Interviewer: The target is the sulfur carrier protein ThiS from Parashewanella.

Target sequence: MIQINYNGDQISIDKNSTILSAIEQAILLRDESISLKGIAVVYNNKVLPRRLWTETVCQQSDELQVFQAVAGG

Starting minibinder: SLSRKERREAMKKLVKALEKSYKGDDAEDIAMAIAIIFENYKEFGDKEAKKALVRIAQEDPDVKDILINYGFDFEEQ

Folding the sequences together gives this model.
Amino acid sequence: MIQINYNGDQISIDKNSTILSAIEQAILLRDESISLKGIAVVYNNKVLPRRLWTETVCQQSDELQVFQAVAGG
Amino acid sequence: SLSRKERREAMKKLVKALEKSYKGDDAEDIAMAIAIIFENYKEFGDKEAKKALVRIAQEDPDVKDILINYGFDFEEQ
């Protein structure tokens, strides 16, 4: 397990998780109703495009933010 | 407040402007992501969205100028 900051909260996720897997674990841990369609991901202060979600591995103490599109936008 | 159509059109213009600051296959996706964050800030006053935009703008002056053009206020109360 590693510890990351997800939307301002520290969470524990599996070691060697991709960003996609980290988001899925975070959603499940927090019982969130979030669609992966129409979210923005900020990884360590940089926007992370969808192509890189499966190619980027979370490290200990990483910062991850997720924002949802407003009104389905 | 803006109508749904007006918000959608503003969003499209913002995405188009931001896309010009990026290169490669990811440009539209990155621009859309920043626009989503900006919308969260504008519509709900999301403090985490504001912090993210400040950090992004600090690393890219062209993006900073675009956000200011679209009403981002670094000194908002």

Designer: All the structures and binding outcomes here are computed predictions, not measurements.

Interviewer: Good or bad for binding: D to Y at binder position 29, with I to L at position 56?

Designer: Neither, by prediction, so the starting design remains the baseline. Y29 trades a hydrogen bond to the backbone of target R50 for bonds to those of I39 and V41, and L56 reaches target K46. Binder E39 loses its bond to target V70, which may offset the gains.

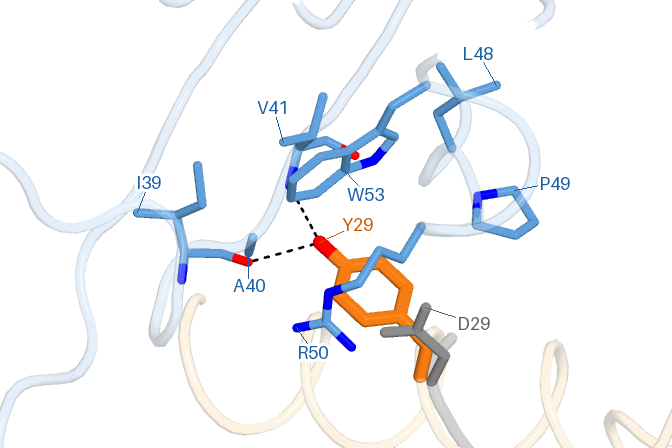
D to Y at position 29, old side chain gray and new orange, with target residues including I39, V41 and R50 in blue. The close-ups each come from a single predicted structure, whose polar contacts are dashed; the text follows the consensus of the predictions, so the two can differ.

Interviewer: Tell me plainly whether I to L at position 56, with E to Q at position 59, helps or harms.

Designer: It harms predicted binding badly. The binder shifts: position 56 leaves target V47, and binder I30 and A33 lose their packing. Position 59 has no stable contact either way, and L56 was tolerated before, so the cause is unclear.

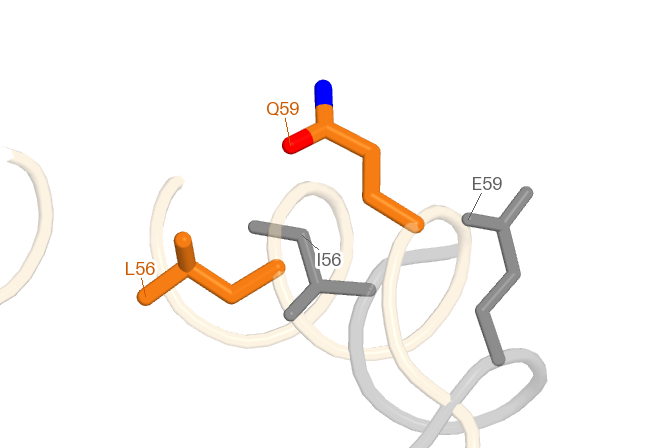
I to L at position 56 and E to Q at position 59, with the old binder overlaid on the new pose.

Interviewer: Verdict on D to W at position 29, I to W at position 37 and A to V at position 49?

Designer: Strongly detrimental in the prediction, with no reliable placement of the binder. Originally, D29 lies against target P49, while I37 and A49 meet target F67. Enlarging all three may overcrowd the interface.

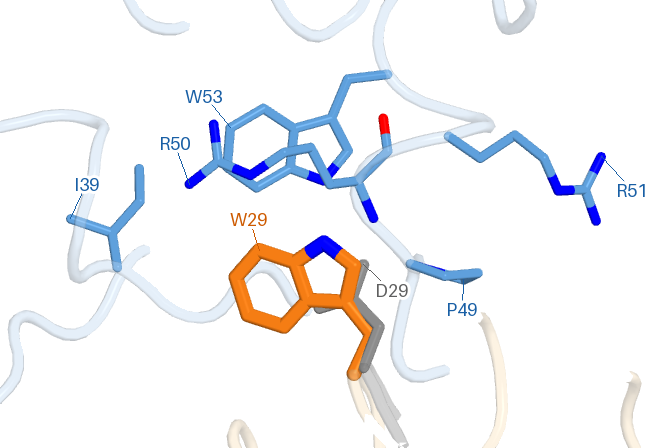
D to W at position 29, with target P49, R50 and W53.

Interviewer: What happens to binding with D to S at position 46 and E to R at position 48?

Designer: It is predicted to improve, and this candidate becomes the baseline. R48 keeps glutamate's contacts with target Q65 and F67, adding hydrogen bonds to N7 and the V66 backbone. Arginine's reach and hydrogen-bond donors plausibly help, though S46, which gives up a faint loop contact with target F67, may contribute.

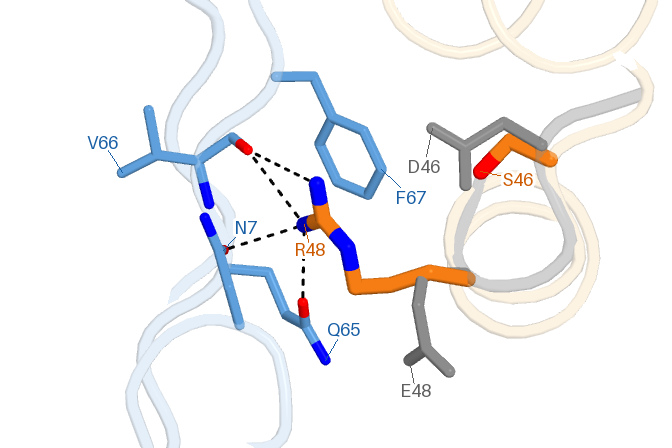
E to R at position 48 and D to S at position 46, with target N7, Q65, V66 and F67.

Interviewer: Good or bad: R to I at position 48 and A to F at position 49?

Designer: Very bad for predicted binding. Both new residues touch target F67, but isoleucine cannot make arginine's hydrogen bonds, and phenylalanine may be too large for alanine's space.

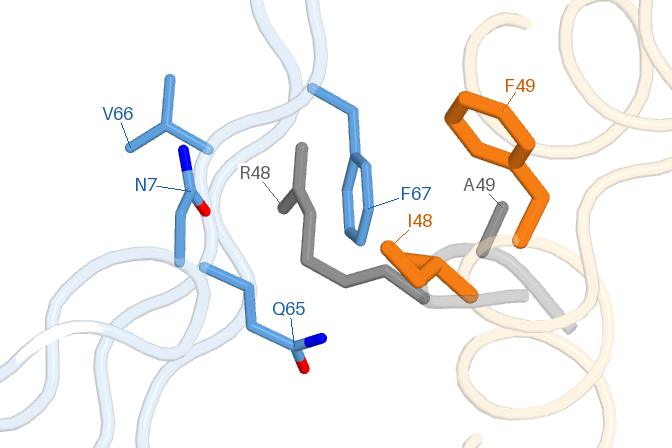
R to I at position 48 and A to F at position 49, with target N7, Q65, V66 and F67.

Interviewer: Does D to Q at position 26, with I to H at position 56, help or harm?

Designer: It harms modelled binding. Neutral Q26 still meets target P49 but loses the salt bridge to R51. The more polar H56 only grazes target V47, where isoleucine packed. Either loss could matter.

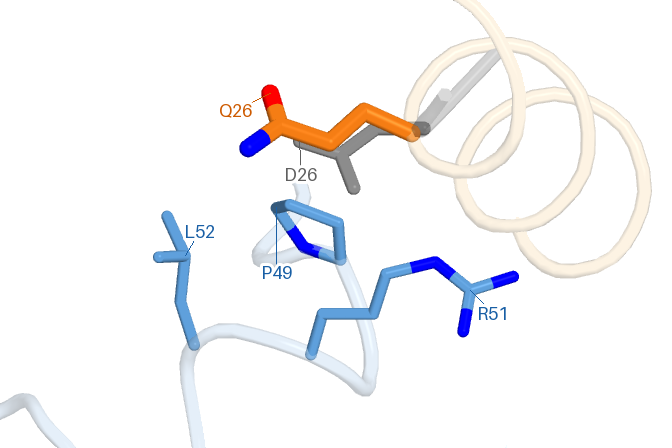
D to Q at position 26, with target P49, R51 and L52.

Interviewer: Verdict on D to S at position 29 and M to E at position 32?

Designer: Beneficial, as computed, and both join the baseline. The smaller serine preserves contact with target P49 and the bond to the R50 backbone. Position 32 has no lasting contact before or after. Binder I36 gains target I39 while other packing disappears, so the contacts don't clearly explain the improvement.

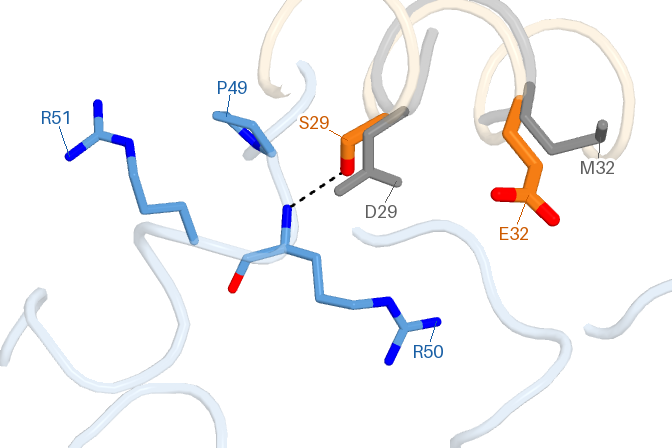
D to S at position 29 and M to E at position 32, with target P49, R50 and R51.

Interviewer: What happens with E to M at position 39, K to A at position 50 and A to V at position 52?

Designer: Binding is expected to improve, and all three carry forward. V52, on helix 3, keeps target F67 and also reaches V42, perhaps filling a hydrophobic gap. M39 offers target V70 a less polar neighbour, while position 50 stays off the interface. Their effects can't be separated.

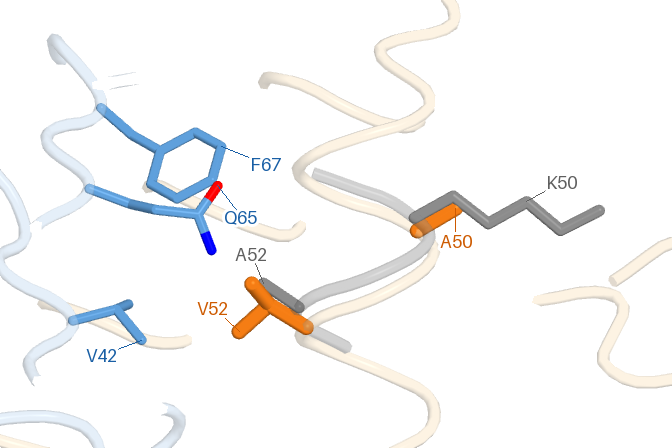
A to V at position 52 and K to A at position 50, with target V42, Q65 and F67.

Interviewer: Good or bad: R to W at position 48 and R to K at position 55?

Designer: Neither, in the prediction, so the baseline stands. Both positions lose their hydrogen bonds. W48 rests against target Q65 and F67, and K55 against target N45. Tryptophan's broad ring may compensate through packing.

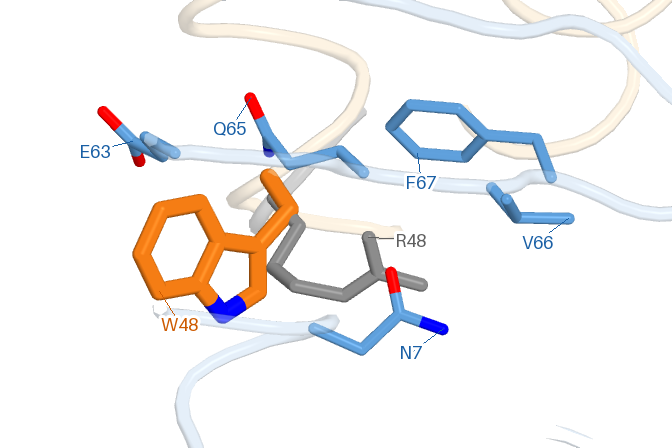
R to W at position 48, with target N7, Q65 and F67.

Interviewer: Tell me plainly about D to M at position 26, S to D at position 29 and F to P at position 74.

Designer: Together they harm predicted binding. M26 lies against target P49, R51 and L52, and the R51 salt bridge passes to binder D29. Position 29 loses its hold on target P49 and R50, and binder I56 leaves target V47, possibly outweighing new contacts elsewhere. Loop position 74 makes no consistent contact in either form.

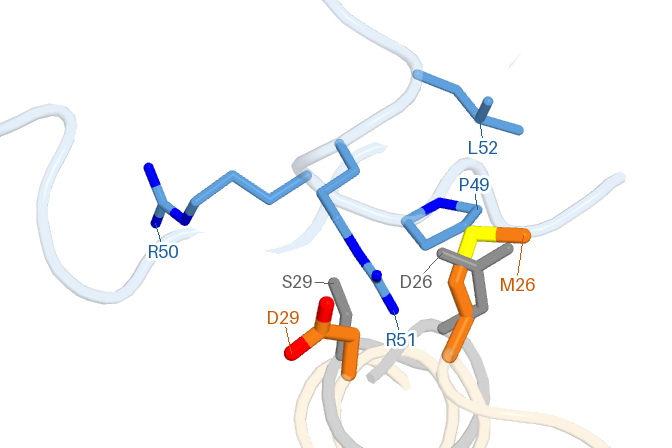
D to M at position 26 and S to D at position 29, with target P49, R50, R51 and L52.

Interviewer: Verdict on F to W at position 44 and A to F at position 49?

Designer: Severely detrimental, as modelled. F49 still touches target F67, but binder N40 no longer does. W44 and M39 lose target V70, and R48 stops packing against target N7. Both candidates with F49 fare very poorly, which suggests crowding there.

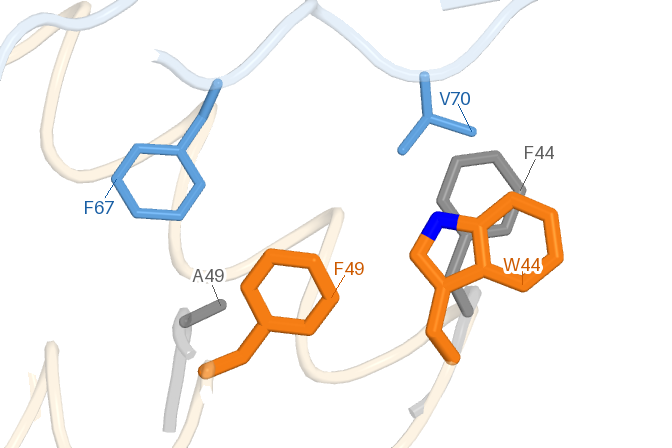
A to F at position 49 and F to W at position 44, with target F67 and V70.

Interviewer: What happens with A to Y at position 33, I to Y at position 37 and E to W at position 43?

Designer: Predicted binding deteriorates sharply, and no dependable bound arrangement emerges. In the baseline, A33 and I37 sit against target A40, and E43 against target V70. The large rings may hold helix 2 away from the target's strands.

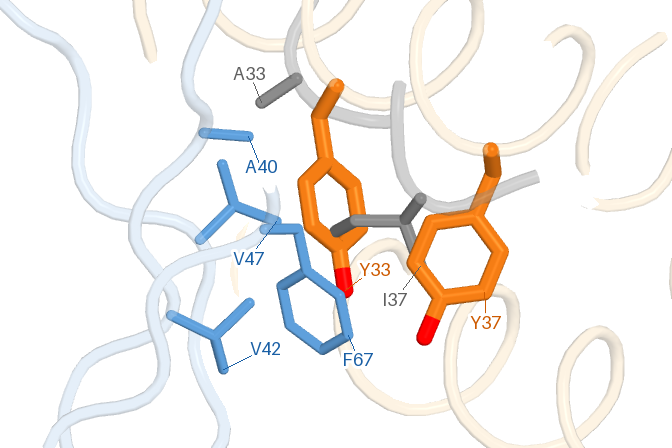
A to Y at position 33 and I to Y at position 37, with target A40, V42, V47 and F67.

Interviewer: Good or bad: I to K at position 36 and F to W at position 44?

Designer: Neither, as computed, so the baseline holds. K36 leaves target F67 and A69 for G38, keeps I39 and A40, and approaches the similarly charged R50. W44 retains target V70 this time, which casts further suspicion on F49 in the earlier pair.

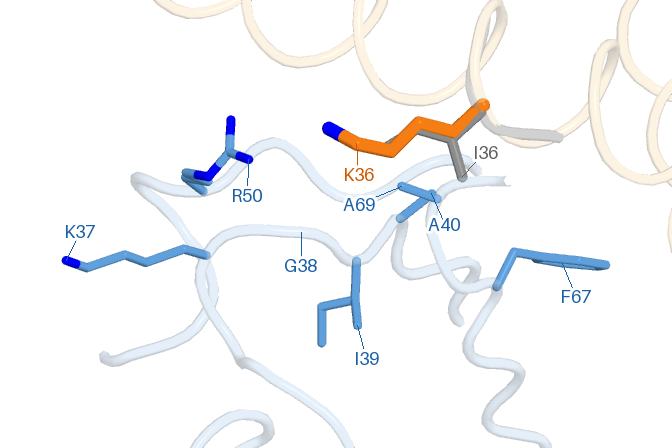
I to K at position 36, with target G38, I39, A40 and R50.

Interviewer: Do A to E at position 33, I to V at position 36 and R to I at position 55 help or harm?

Designer: Neither, really, by prediction, and none is kept. E33 adds target V47 and a hydrogen bond to the V41 backbone. The shorter V36 loses target I39 and A69, and I55 cannot hydrogen-bond to target N45. Gains and losses may cancel.

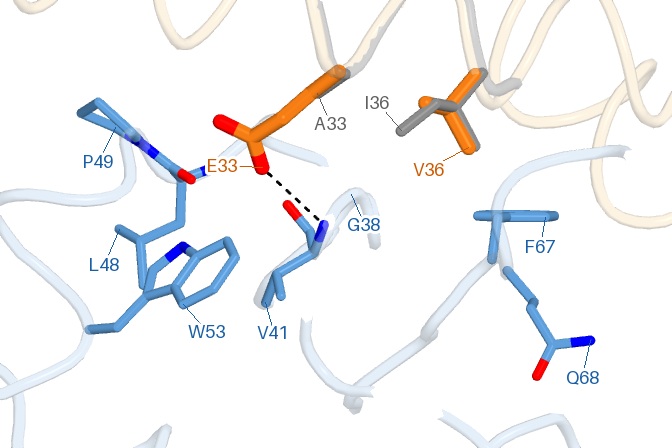
I to V at position 36 and A to E at position 33, with target V41, F67 and Q68.

Interviewer: Verdict on D to S at position 26 and I to F at position 30?

Designer: Highly detrimental to predicted binding. S26 replaces the salt bridge to target R51 with a hydrogen bond. F30 keeps target V47 but loses P49, and binder I56 loses target V47. Both the missing charge and the bulky ring could contribute.

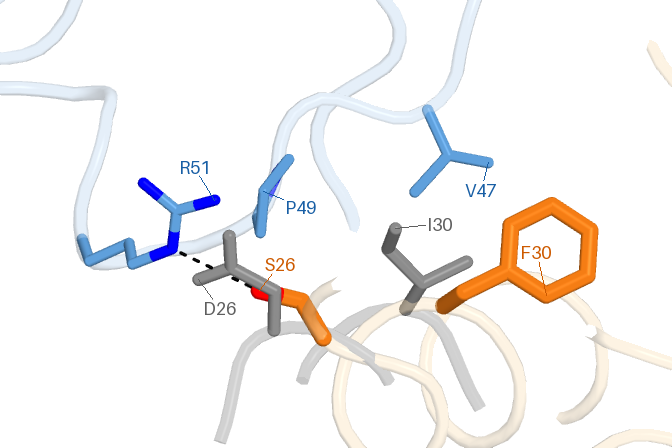
D to S at position 26 and I to F at position 30, with target V47, P49 and R51.

Interviewer: What happens with I to V at position 30 and E to R at position 43?

Designer: Binding is expected to stay level, leaving the baseline unchanged. Valine, branched like isoleucine, keeps target V47 and P49. R43 stays on target V70 and adds a bond to the A71 backbone, without evident benefit.

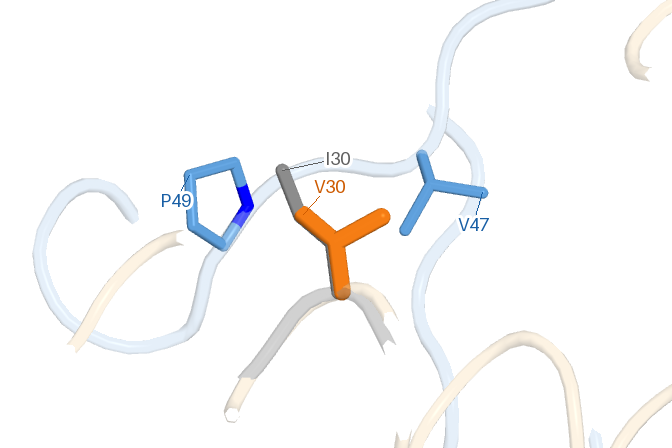
I to V at position 30, with target V47 and P49.

Interviewer: Good or bad: A to I at position 33 and I to F at position 36?

Designer: Very bad, as modelled. I33 adds target V47, and F36 exchanges target I39 for Q68. However, binder D26 and S29 lose target P49, and S29 loses its bond to target R50. Extra bulk midway along helix 2 may pry its first turns away.

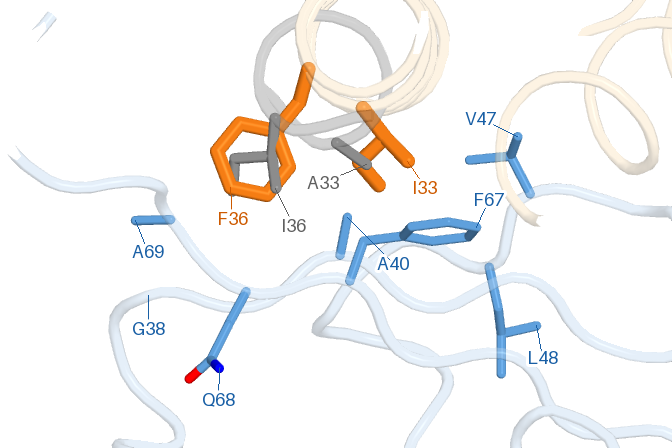
I to F at position 36 and A to I at position 33, with target A40, V47, F67 and Q68.

Interviewer: Do D to Y at position 26, A to M at position 33 and I to F at position 36 help or harm?

Designer: They harm predicted binding greatly, leaving the binder's placement uncertain. Tyrosine cannot form the salt bridge to target R51, and enlarging both 33 and 36 may again crowd target A40.

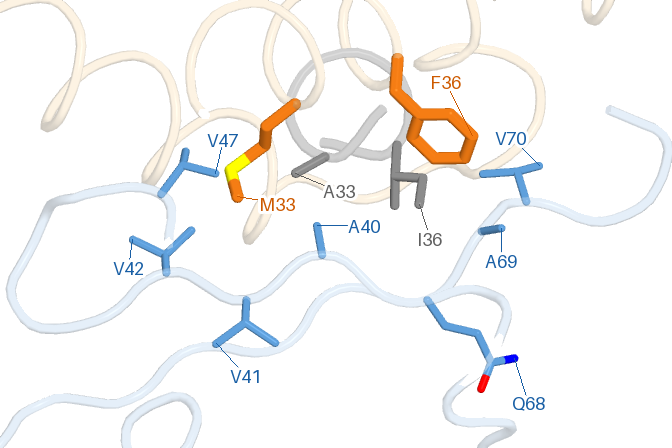
I to F at position 36 and A to M at position 33, overlaid on the earlier pose, with target A40, V47 and A69.

Interviewer: Which candidate is best overall?

Designer: The one carrying S29, E32, M39, S46, R48, A50 and V52. It is predicted to bind far better than the start, with a confidently modelled interface.

Final sequence: SLSRKERREAMKKLVKALEKSYKGDDAESIAEAIAIIFMNYKEFGSKRAAKVLVRIAQEDPDVKDILINYGFDFEEQ

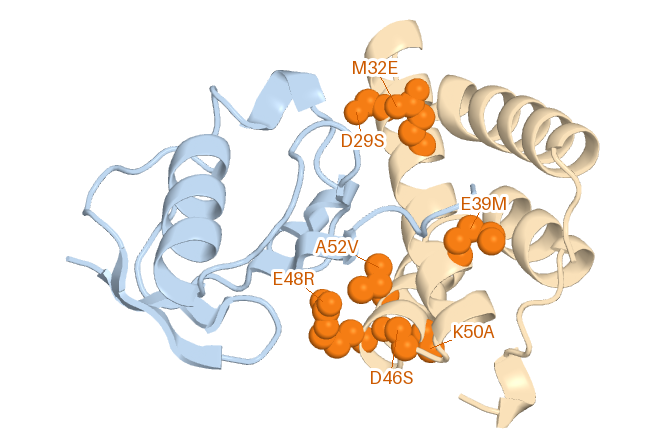
The final complex, target pale blue and binder pale orange, with side chains that differ from the start as orange spheres.

Interviewer: What does this target want from a binder?

Designer: The predictions favor modestly sized hydrophobic side chains over target A40, V42, V47 and F67, supplied by binder I30, I36, I37, V52 and I56, with alanines at 33 and 49. Binder M39, E43 and F44 cover target V70, an edge that accepts some variety.

Around that core, they favor polar anchors: a negative charge at 26 for target R51, serine at 29 for the target's R50 backbone, asparagine at 40 for its Q68 backbone, arginine at 48 for its N7, Q65 and V66, and arginine at 55 for its N45. Those arginines can be replaced in some combinations.

They disfavor removing the charge at 26, placing aromatic rings at 30, 37 or 49, and enlarging 33 and 36 together, although each warning comes from combined substitutions. Extra contacts alone are no guide: the predictions favor side chains that fit while leaving the rest of the interface seated.